# Changing an antibody Fv against an Enterobacterales regulatory protein

Our target is a regulatory protein from Enterobacterales, or possibly one domain of it: MMSNDSIINTTLIDMKFICERLGMTDKWIYKLIQDGRFPKPIKLGRSSKWKLSEVDQWLQDQIIASRGS

We start from this antibody Fv, with heavy (H:) and light (L:) chains each numbered sequentially: VH: QVQLVQSGAEVKKPGASVKVSCKASGYTFTDYNMHWVRQAPGQGLEWMGTIAIFLDMANYAQKFQGRVSMTRDTSTSTVYMELSSLRYEDTAVYYCARALLSLLLFLRSGSGPGLHYWGQGTLVTVSS VL: QSVLTQPASVSGSPGQSITISCTGTSSDVGDLSLVSWYQQHPGKAPKLMIYETSKRPSGVSSRFSGSKSGNTASLTISGLQAEDEADYYCFSLRSSDGYVFGGGTKLTVL

Folding the sequences together gives this model.
């Protein structure tokens, strides 16, 4: 279940925002997308956007996986 | 009580490499990014790069691209910074620093970066 | 040659207020709403004094305040004390990639 349905579910973010917050390069993010290991972007003309809620859920899943066990 | 404890001082010759460790404790290691910052004697602070612990991926300042490698070992909660092809100008104190906010909080908020927790620093001296 | 420009030094007498500036371009460092400030005494690691332009972490005196106007962020220290003598650095996201520190400001107290 997603958290609060307000700001998180309606917020769109771009590649720059993602890279700044996750400490990753756009090359790494595009590679993950190509491999099916990152949320697919929403295409708005020539720009790519993501739902904050989908990136947030992806990050939670990755952190849990990286802790091992 | 977050702690970052770095490896001891090193003396290296030009052309060698150095690997500095930073052992973290007091928090969930994979929840936060780790930054590396250096300071040459009498000089200002210089950001070298950031490692995303959860994915073992790093983003380096362009100046160091090709000479620096940042890695981590989640089993020991330790981050490593390796700088190769050392020059006299690389003589500096090297710091690891953890962000104030967890990755999830940083992602969700409009808050900016804050490097709240710092290691004690590791002096690397490059001399012949 | 940092994209964030600080004065090399500032000075003040005990009890006075002083301001340290950090100037960049909006195209290079964004809107400066993400600036943080660090205090560093000789031989010690930097200490975070201000983040997100104006917020203080727990344990930082209310004598320290941050603000911005246009392309300039400012750190203001009121009621200046001898222990405030230190180097001060601003730090921000770059619009192109990564982060950058300002060149640093040496604060001298009489």
């Amino acid at each position: 279940m997603m958290s609060n349905d307000s700001i998180i579910n309606t917020t769109l973010i771009d590649m720059k925002f993602i890279c700044e917050r996750l400490g990753m390069t756009d090359k790494w993010i595009y590679k993950l997308i190509q491999d099916g290991r990152f949320p697919k972007p929403i295409k708005l003309g020539r720009s790519s956007k993501w739902k904050l809620s989908e990136v947030d859920q992806w990050l939670q899943d990755q952190i849990i996986a990286s802790r091992g066990s | 009580q977050v702690q970052l404890v770095q490896s001891g001082a090193e003396v290296k010759k030009p052309g060698a490499s150095v690997k500095v460790s930073c052992k973290a404790s007091g928090y969930t290691f994979t929840d936060y990014n780790m930054h590396w910052v250096r300071q040459a004697p009498g000089q200002g602070l210089e950001w070298m790069g950031t490692i995303a612990i959860f994915l073992d991926m790093a983003n380096y300042a362009q100046k160091f691209q090709g000479r620096v490698s940042m890695t981590r070992d989640t089993s020991t909660s330790t981050v490593y910074m390796e700088l190769s092809s050392l020059r006299y100008e690389d003589t500096a104190v090297y710091y690891c620093a953890r962000a104030l906010l967890s990755l999830l909080l940083f992602l969700r908020s409009g808050s900016g970066p804050g490097l709240h927790y710092w290691g004690q620093g590791t002096l690397v001296t490059v001399s012949s | 040659q940092s994209v964030l420009t600080q004065p090399a030094s500032v000075s003040g007498s005990p009890g006075q207020s002083i301001t340290i500036s950090c100037t960049g371009t909006s195209s290079d460092v964004g809107d400066l709403s993400l600036v943080s400030w660090y205090q560093q005494h000789p031989g010690k690691a930097p200490k975070l004094m201000i983040y997100e332009t104006s917020k203080r972490p727990s344990g930082v005196s209310s004598r320290f305040s941050g603000s911005k106007s246009g392309n300039t962020a400012s750190l203001t220290i009121s009621g200046l004390q001898a222990e405030d003598e230190a180097d001060y650095y601003c730090f921000s996201l770059r619009s192109s990639d990564g982060y950058v520190f300002g060149g640093g400001t040496k604060l001298t107290v009489l």

Every structure and every effect on binding here is computed, not measured.

## Step 1: H:L55H/L:R94T

We begin with H:L55 in CDR-H2, which rests against the target's M24 and W58 (target residues carry no prefix). L:R94, in CDR-L3, has no steady contact.

The predicted effect on binding is negative, so we keep the starting design. The variant has no reliable pose. Polar histidine may suit that greasy patch poorly, but either change could be responsible.

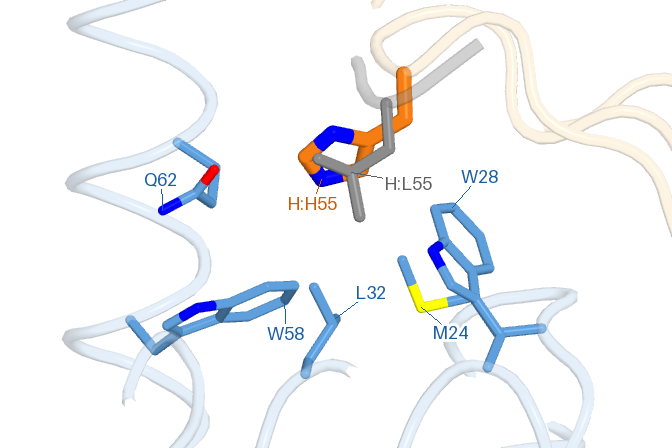
Here is H:L55H near M24 and W58, with the old side chain gray, the new one orange and target residues blue. In every panel, a dashed line is a polar contact in that particular model; some don't hold up in repeat predictions, and the text doesn't count them.

## Step 2: H:N59G/H:L103W

H:N59 in CDR-H2 touches T25, while H:L103 in CDR-H3 sits against L22 and L59.

Carrying glycine and tryptophan there, the binder is expected to attach much less firmly, and we drop both. Its placement is uncertain. Glycine may give up a useful contact, or tryptophan may be too bulky.

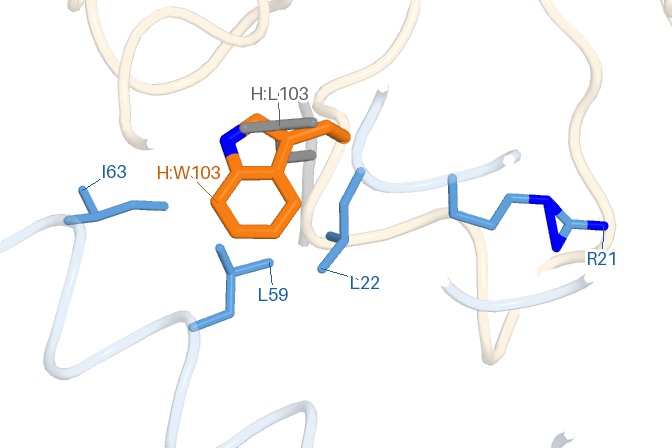
H:L103W is overlaid on the earlier pose, beside L22, L59 and I63.

## Step 3: H:T30R/H:M57I

Next, H:T30 in CDR-H1 meets S66, and H:M57 in CDR-H2 leans on W28.

The prediction is a large decrease in binding, so neither change stays. Without a trustworthy pose, we can only suspect that arginine is too long, or that branched isoleucine cannot follow the tryptophan ring as flexible methionine does.

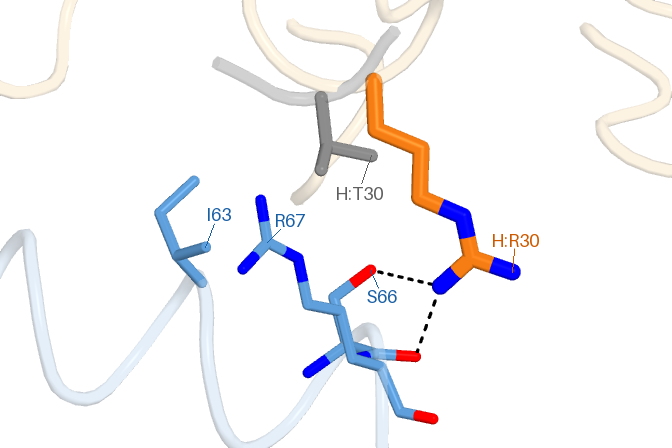
We see H:T30R with I63, S66 and R67.

## Step 4: H:L104G

H:L104, in CDR-H3, lies against a target helix at L59 and Q60.

The computed effect on binding is negative, and leucine stays. The new contacts are uncertain, but glycine probably costs hydrophobic packing and may loosen the loop.

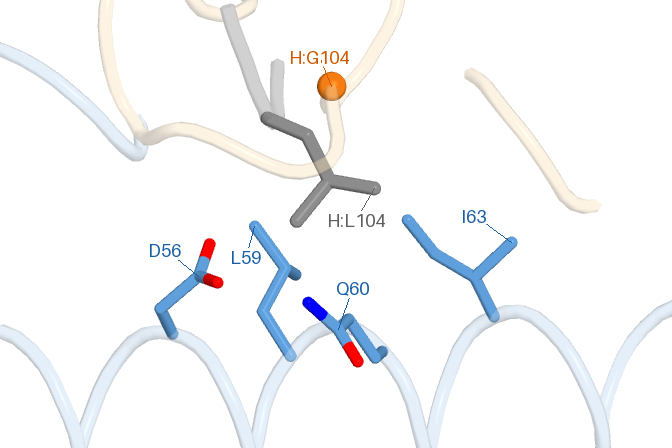
H:L104G appears beside L59, Q60 and I63.

## Step 5: H:A52V/H:S109Q

H:A52 in CDR-H2 only grazes L22 and M24, and H:S109 in CDR-H3 has no regular partner.

With this pair, the binder is predicted to hold less firmly, so we leave it behind. No dependable pose emerges. Valine might crowd the interface, though we cannot rule out the glutamine.

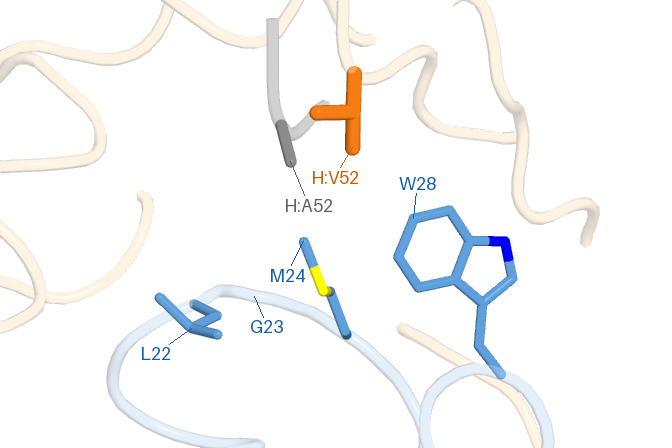
This view shows H:A52V with L22, M24 and W28.

## Step 6: H:A52S/H:F54Y

The same alanine now changes along with nearby H:F54, whose ring nestles among W58, L59, Q62 and I63.

Modelled binding falls sharply, and the starting design remains the running best. We cannot place this variant reliably. Both changes add a hydroxyl, which may be costly to bury against a largely nonpolar surface.

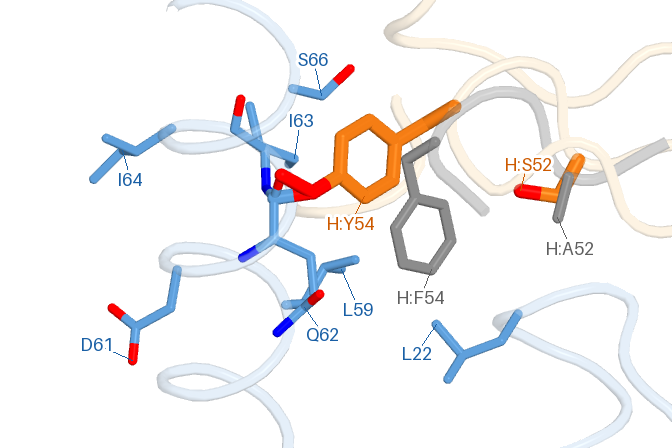
H:A52S/H:F54Y is shown with L22, L59, Q62 and I63.

## Step 7: H:P113G

H:P113 sits in CDR-H3 and makes no lasting contact with the target.

The predicted effect on binding is positive, and H:P113G enters the running best. Glycine has no steady contact either, and H:T28 loses its packing against R67, so contacts do not explain the gain. Perhaps removing proline's rigid ring lets the loop settle better.

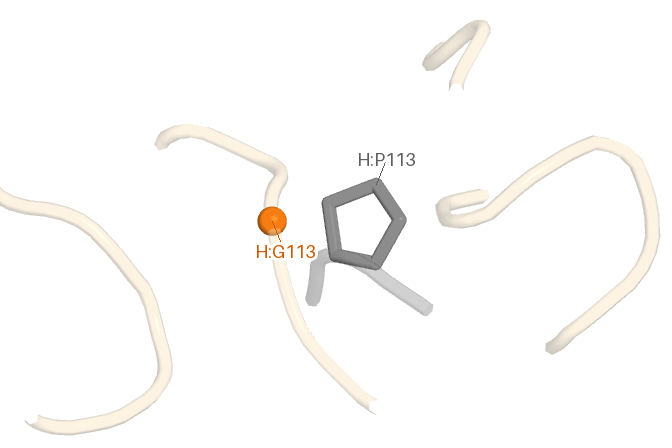
Here is H:P113G, with no target residue near enough to draw.

## Step 8: H:N33S

H:N33, in CDR-H1, hydrogen-bonds to the backbone of L22.

Carrying serine, the binder is expected to attach less firmly, so we keep asparagine. The hydrogen bond disappears, and H:L103 comes away from L59. Serine is probably too short to reach that backbone.

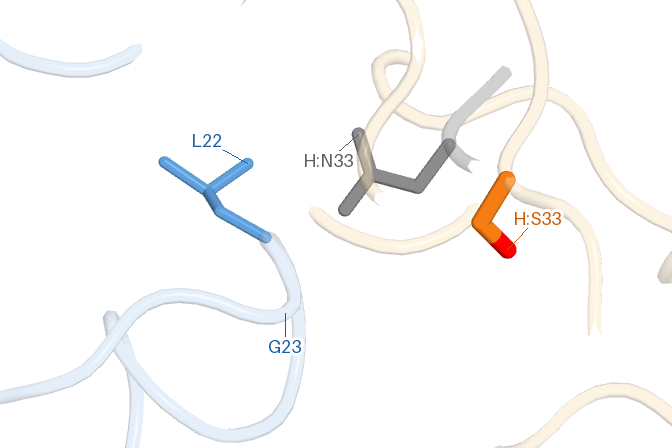
We see H:N33S beside L22 and G23.

## Step 9: L:S95N/L:S96V

Over in CDR-L3, both serines just brush T25 and D26.

Predicted binding is about the same, and the running best keeps its serines. The asparagine now grazes K16 and the valine grazes C19. We seem to be trading one marginal touch for another.

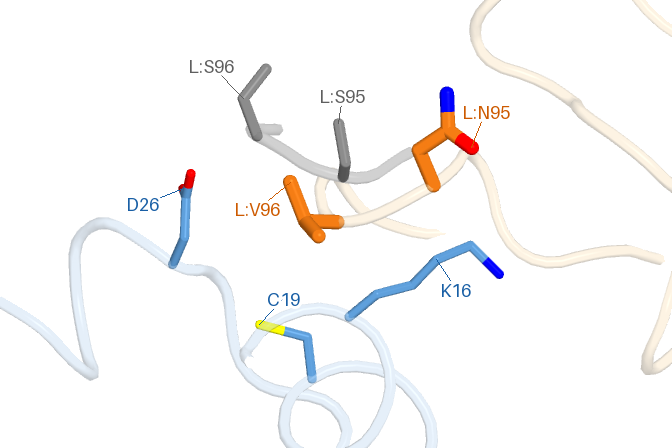
L:S95N/L:S96V appears with K16, C19 and D26.

## Step 10: H:G110S

Back in CDR-H3, H:G110 makes only glancing contact with R21.

The computed effect on binding is strongly positive, and we carry H:G110S forward with H:P113G. Serine hydrogen-bonds to the backbone of E20. Elsewhere, H:T28 regains R67, H:T30 hydrogen-bonds to S66 and H:T50 meets M24, while H:L104 leaves L59 and H:L107 stops packing against R21 and V55. The new bond may anchor the loop and reseat the whole interface.

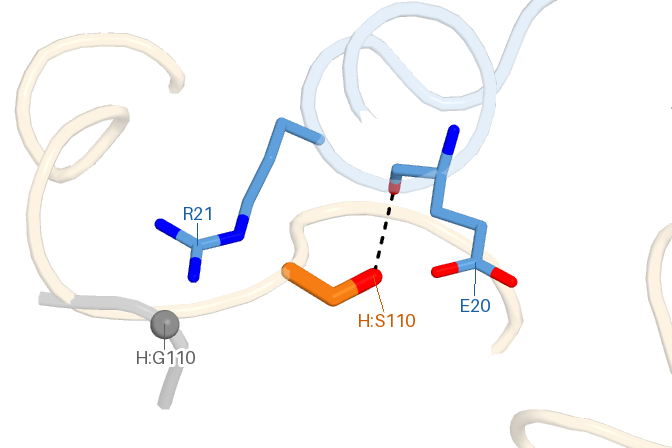
H:G110S is shown near E20 and R21, with the old binder overlaid on the new pose.

## Step 11: H:L55R/L:S95L

In the running best, H:L55 now sits among W28, L32 and W58, and L:S95 shares a backbone-to-backbone hydrogen bond with D26.

With these changes, the binder is predicted to attach far less firmly, so we discard them. The pose is unresolved. As in step 1, a polar replacement for H:L55 may be unwelcome in this hydrophobic patch, but neither step tests it alone.

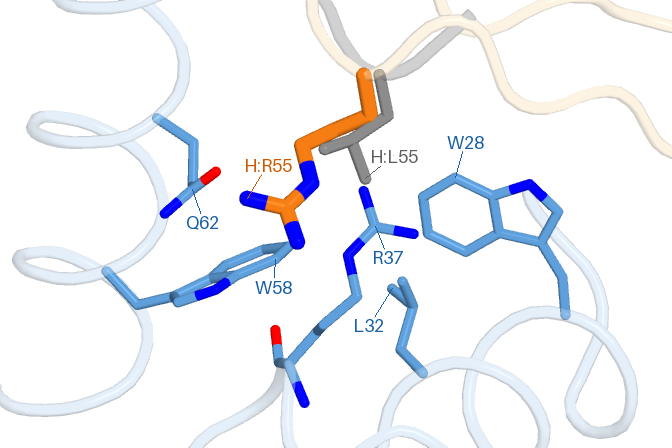
H:L55R is placed on the earlier pose among W28, L32, R37 and W58.

## Step 12: H:S110M

We return to H:S110 and its hydrogen bond to the E20 backbone.

The prediction is a steep drop in binding, and serine stays. There is no convincing pose to inspect, but methionine lacks the hydroxyl and is probably too large for a spot that accepts glycine and prefers serine.

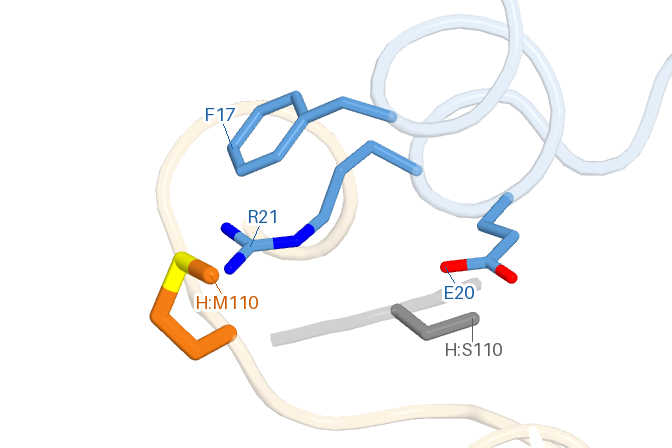
H:S110M is overlaid on the earlier pose near F17, E20 and R21.

## Step 13: H:F106L/H:S109T

In CDR-H3, H:F106 is surrounded by I13, F17, R21, L22, L52, V55, D56 and L59, and its backbone hydrogen-bonds to R21. H:S109 merely skims R21.

The modelled effect on binding is strongly negative, so we take neither change. Leucine keeps only the R21 contacts, and threonine has no steady partner. H:L107 regains packing against R21 and V55, and H:R108 forms a salt bridge with D56, but H:N59 loses a hydrogen bond to T25 and H:L103 leaves L22. The vacated pocket is the likeliest cause, though H:F106L is not tested alone.

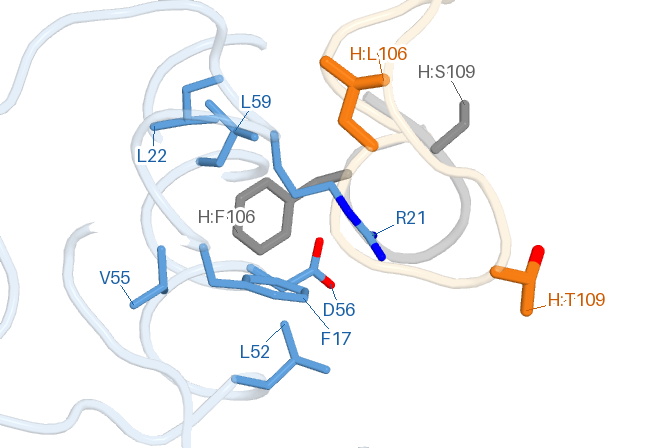
We see H:F106L/H:S109T with F17, R21, L22, V55 and L59.

## Step 14: H:N59K

H:N59 now hydrogen-bonds to both the backbone and the side chain of T25.

Carrying lysine, the binder is expected to hold much less firmly, and the running best stands. Its position on the target is unclear. An amide can both donate and accept hydrogen bonds, whereas lysine's charged tip only donates, which may suit T25 poorly.

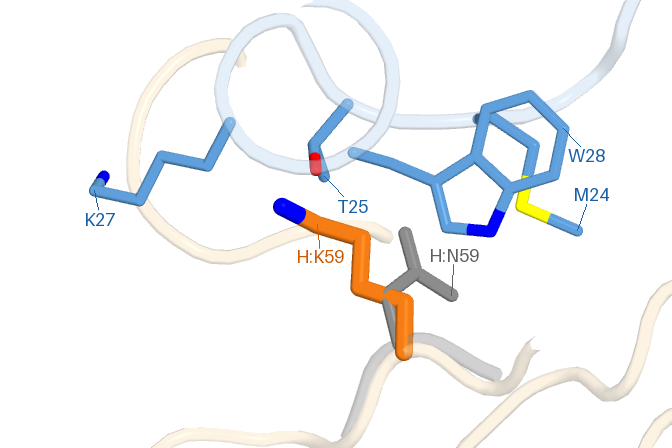
H:N59K is placed on the earlier pose beside M24, T25 and K27.

## Step 15: H:D31E/H:N59Q

H:D31 in CDR-H1 forms a salt bridge with R67, and H:N59 has its bonds to T25. Each side chain grows by one carbon.

Predicted binding increases, and both changes join the running best. Glutamate keeps the salt bridge, while glutamine keeps the T25 bonds and adds packing against M24. In the light chain, L:D31 loses a salt bridge with K16 but also escapes the like charge of E20. An amide with more reach plausibly helps, although we cannot divide the credit.

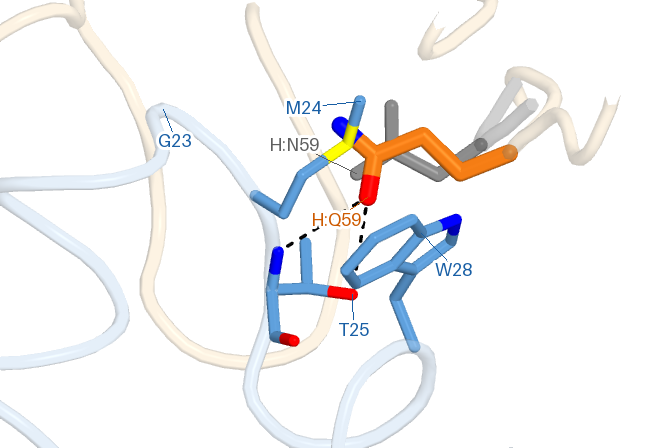
H:N59Q appears with G23, M24, T25 and W28.

## H:D31E/H:N59Q/H:G110S/H:P113G together

Our overall best carries these four changes and is predicted to bind far better than the start, with a confidently modelled interface: VH: QVQLVQSGAEVKKPGASVKVSCKASGYTFTEYNMHWVRQAPGQGLEWMGTIAIFLDMAQYAQKFQGRVSMTRDTSTSTVYMELSSLRYEDTAVYYCARALLSLLLFLRSSSGGGLHYWGQGTLVTVSS VL: QSVLTQPASVSGSPGQSITISCTGTSSDVGDLSLVSWYQQHPGKAPKLMIYETSKRPSGVSSRFSGSKSGNTASLTISGLQAEDEADYYCFSLRSSDGYVFGGGTKLTVL

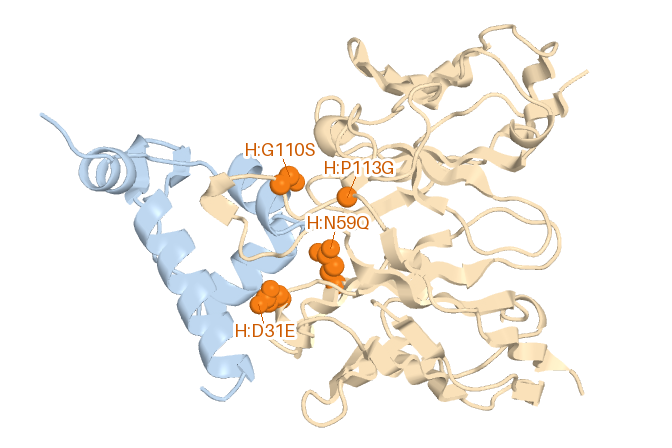
The whole complex shows the target in pale blue, the binder in pale orange and the changed side chains as orange spheres.

So what does this target want? The predictions favor a hydrophobic core against its helices. Aromatic H:F106 fills the pocket around F17, L22 and V55, supported by H:L103, H:L104 and H:L107. From CDR-H2, H:F54, H:L55 and H:M57 cover the surface around W28 and W58.

Around that core, they favor polar groups with suitable reach: asparagine at H:33 for the L22 backbone, serine at H:110 for the E20 backbone, an amide at H:59 for T25, and an acid at H:31 for R67. They also prefer glycine to proline at H:113, while L:95 and L:96 show some tolerance.

They argue against stripping the side chain from H:104, shortening H:33, or putting bulk at H:110 or lysine at H:59. More tentatively, since the evidence comes from paired changes, they discourage adding polarity or bulk to the hydrophobic core and giving up the ring at H:106.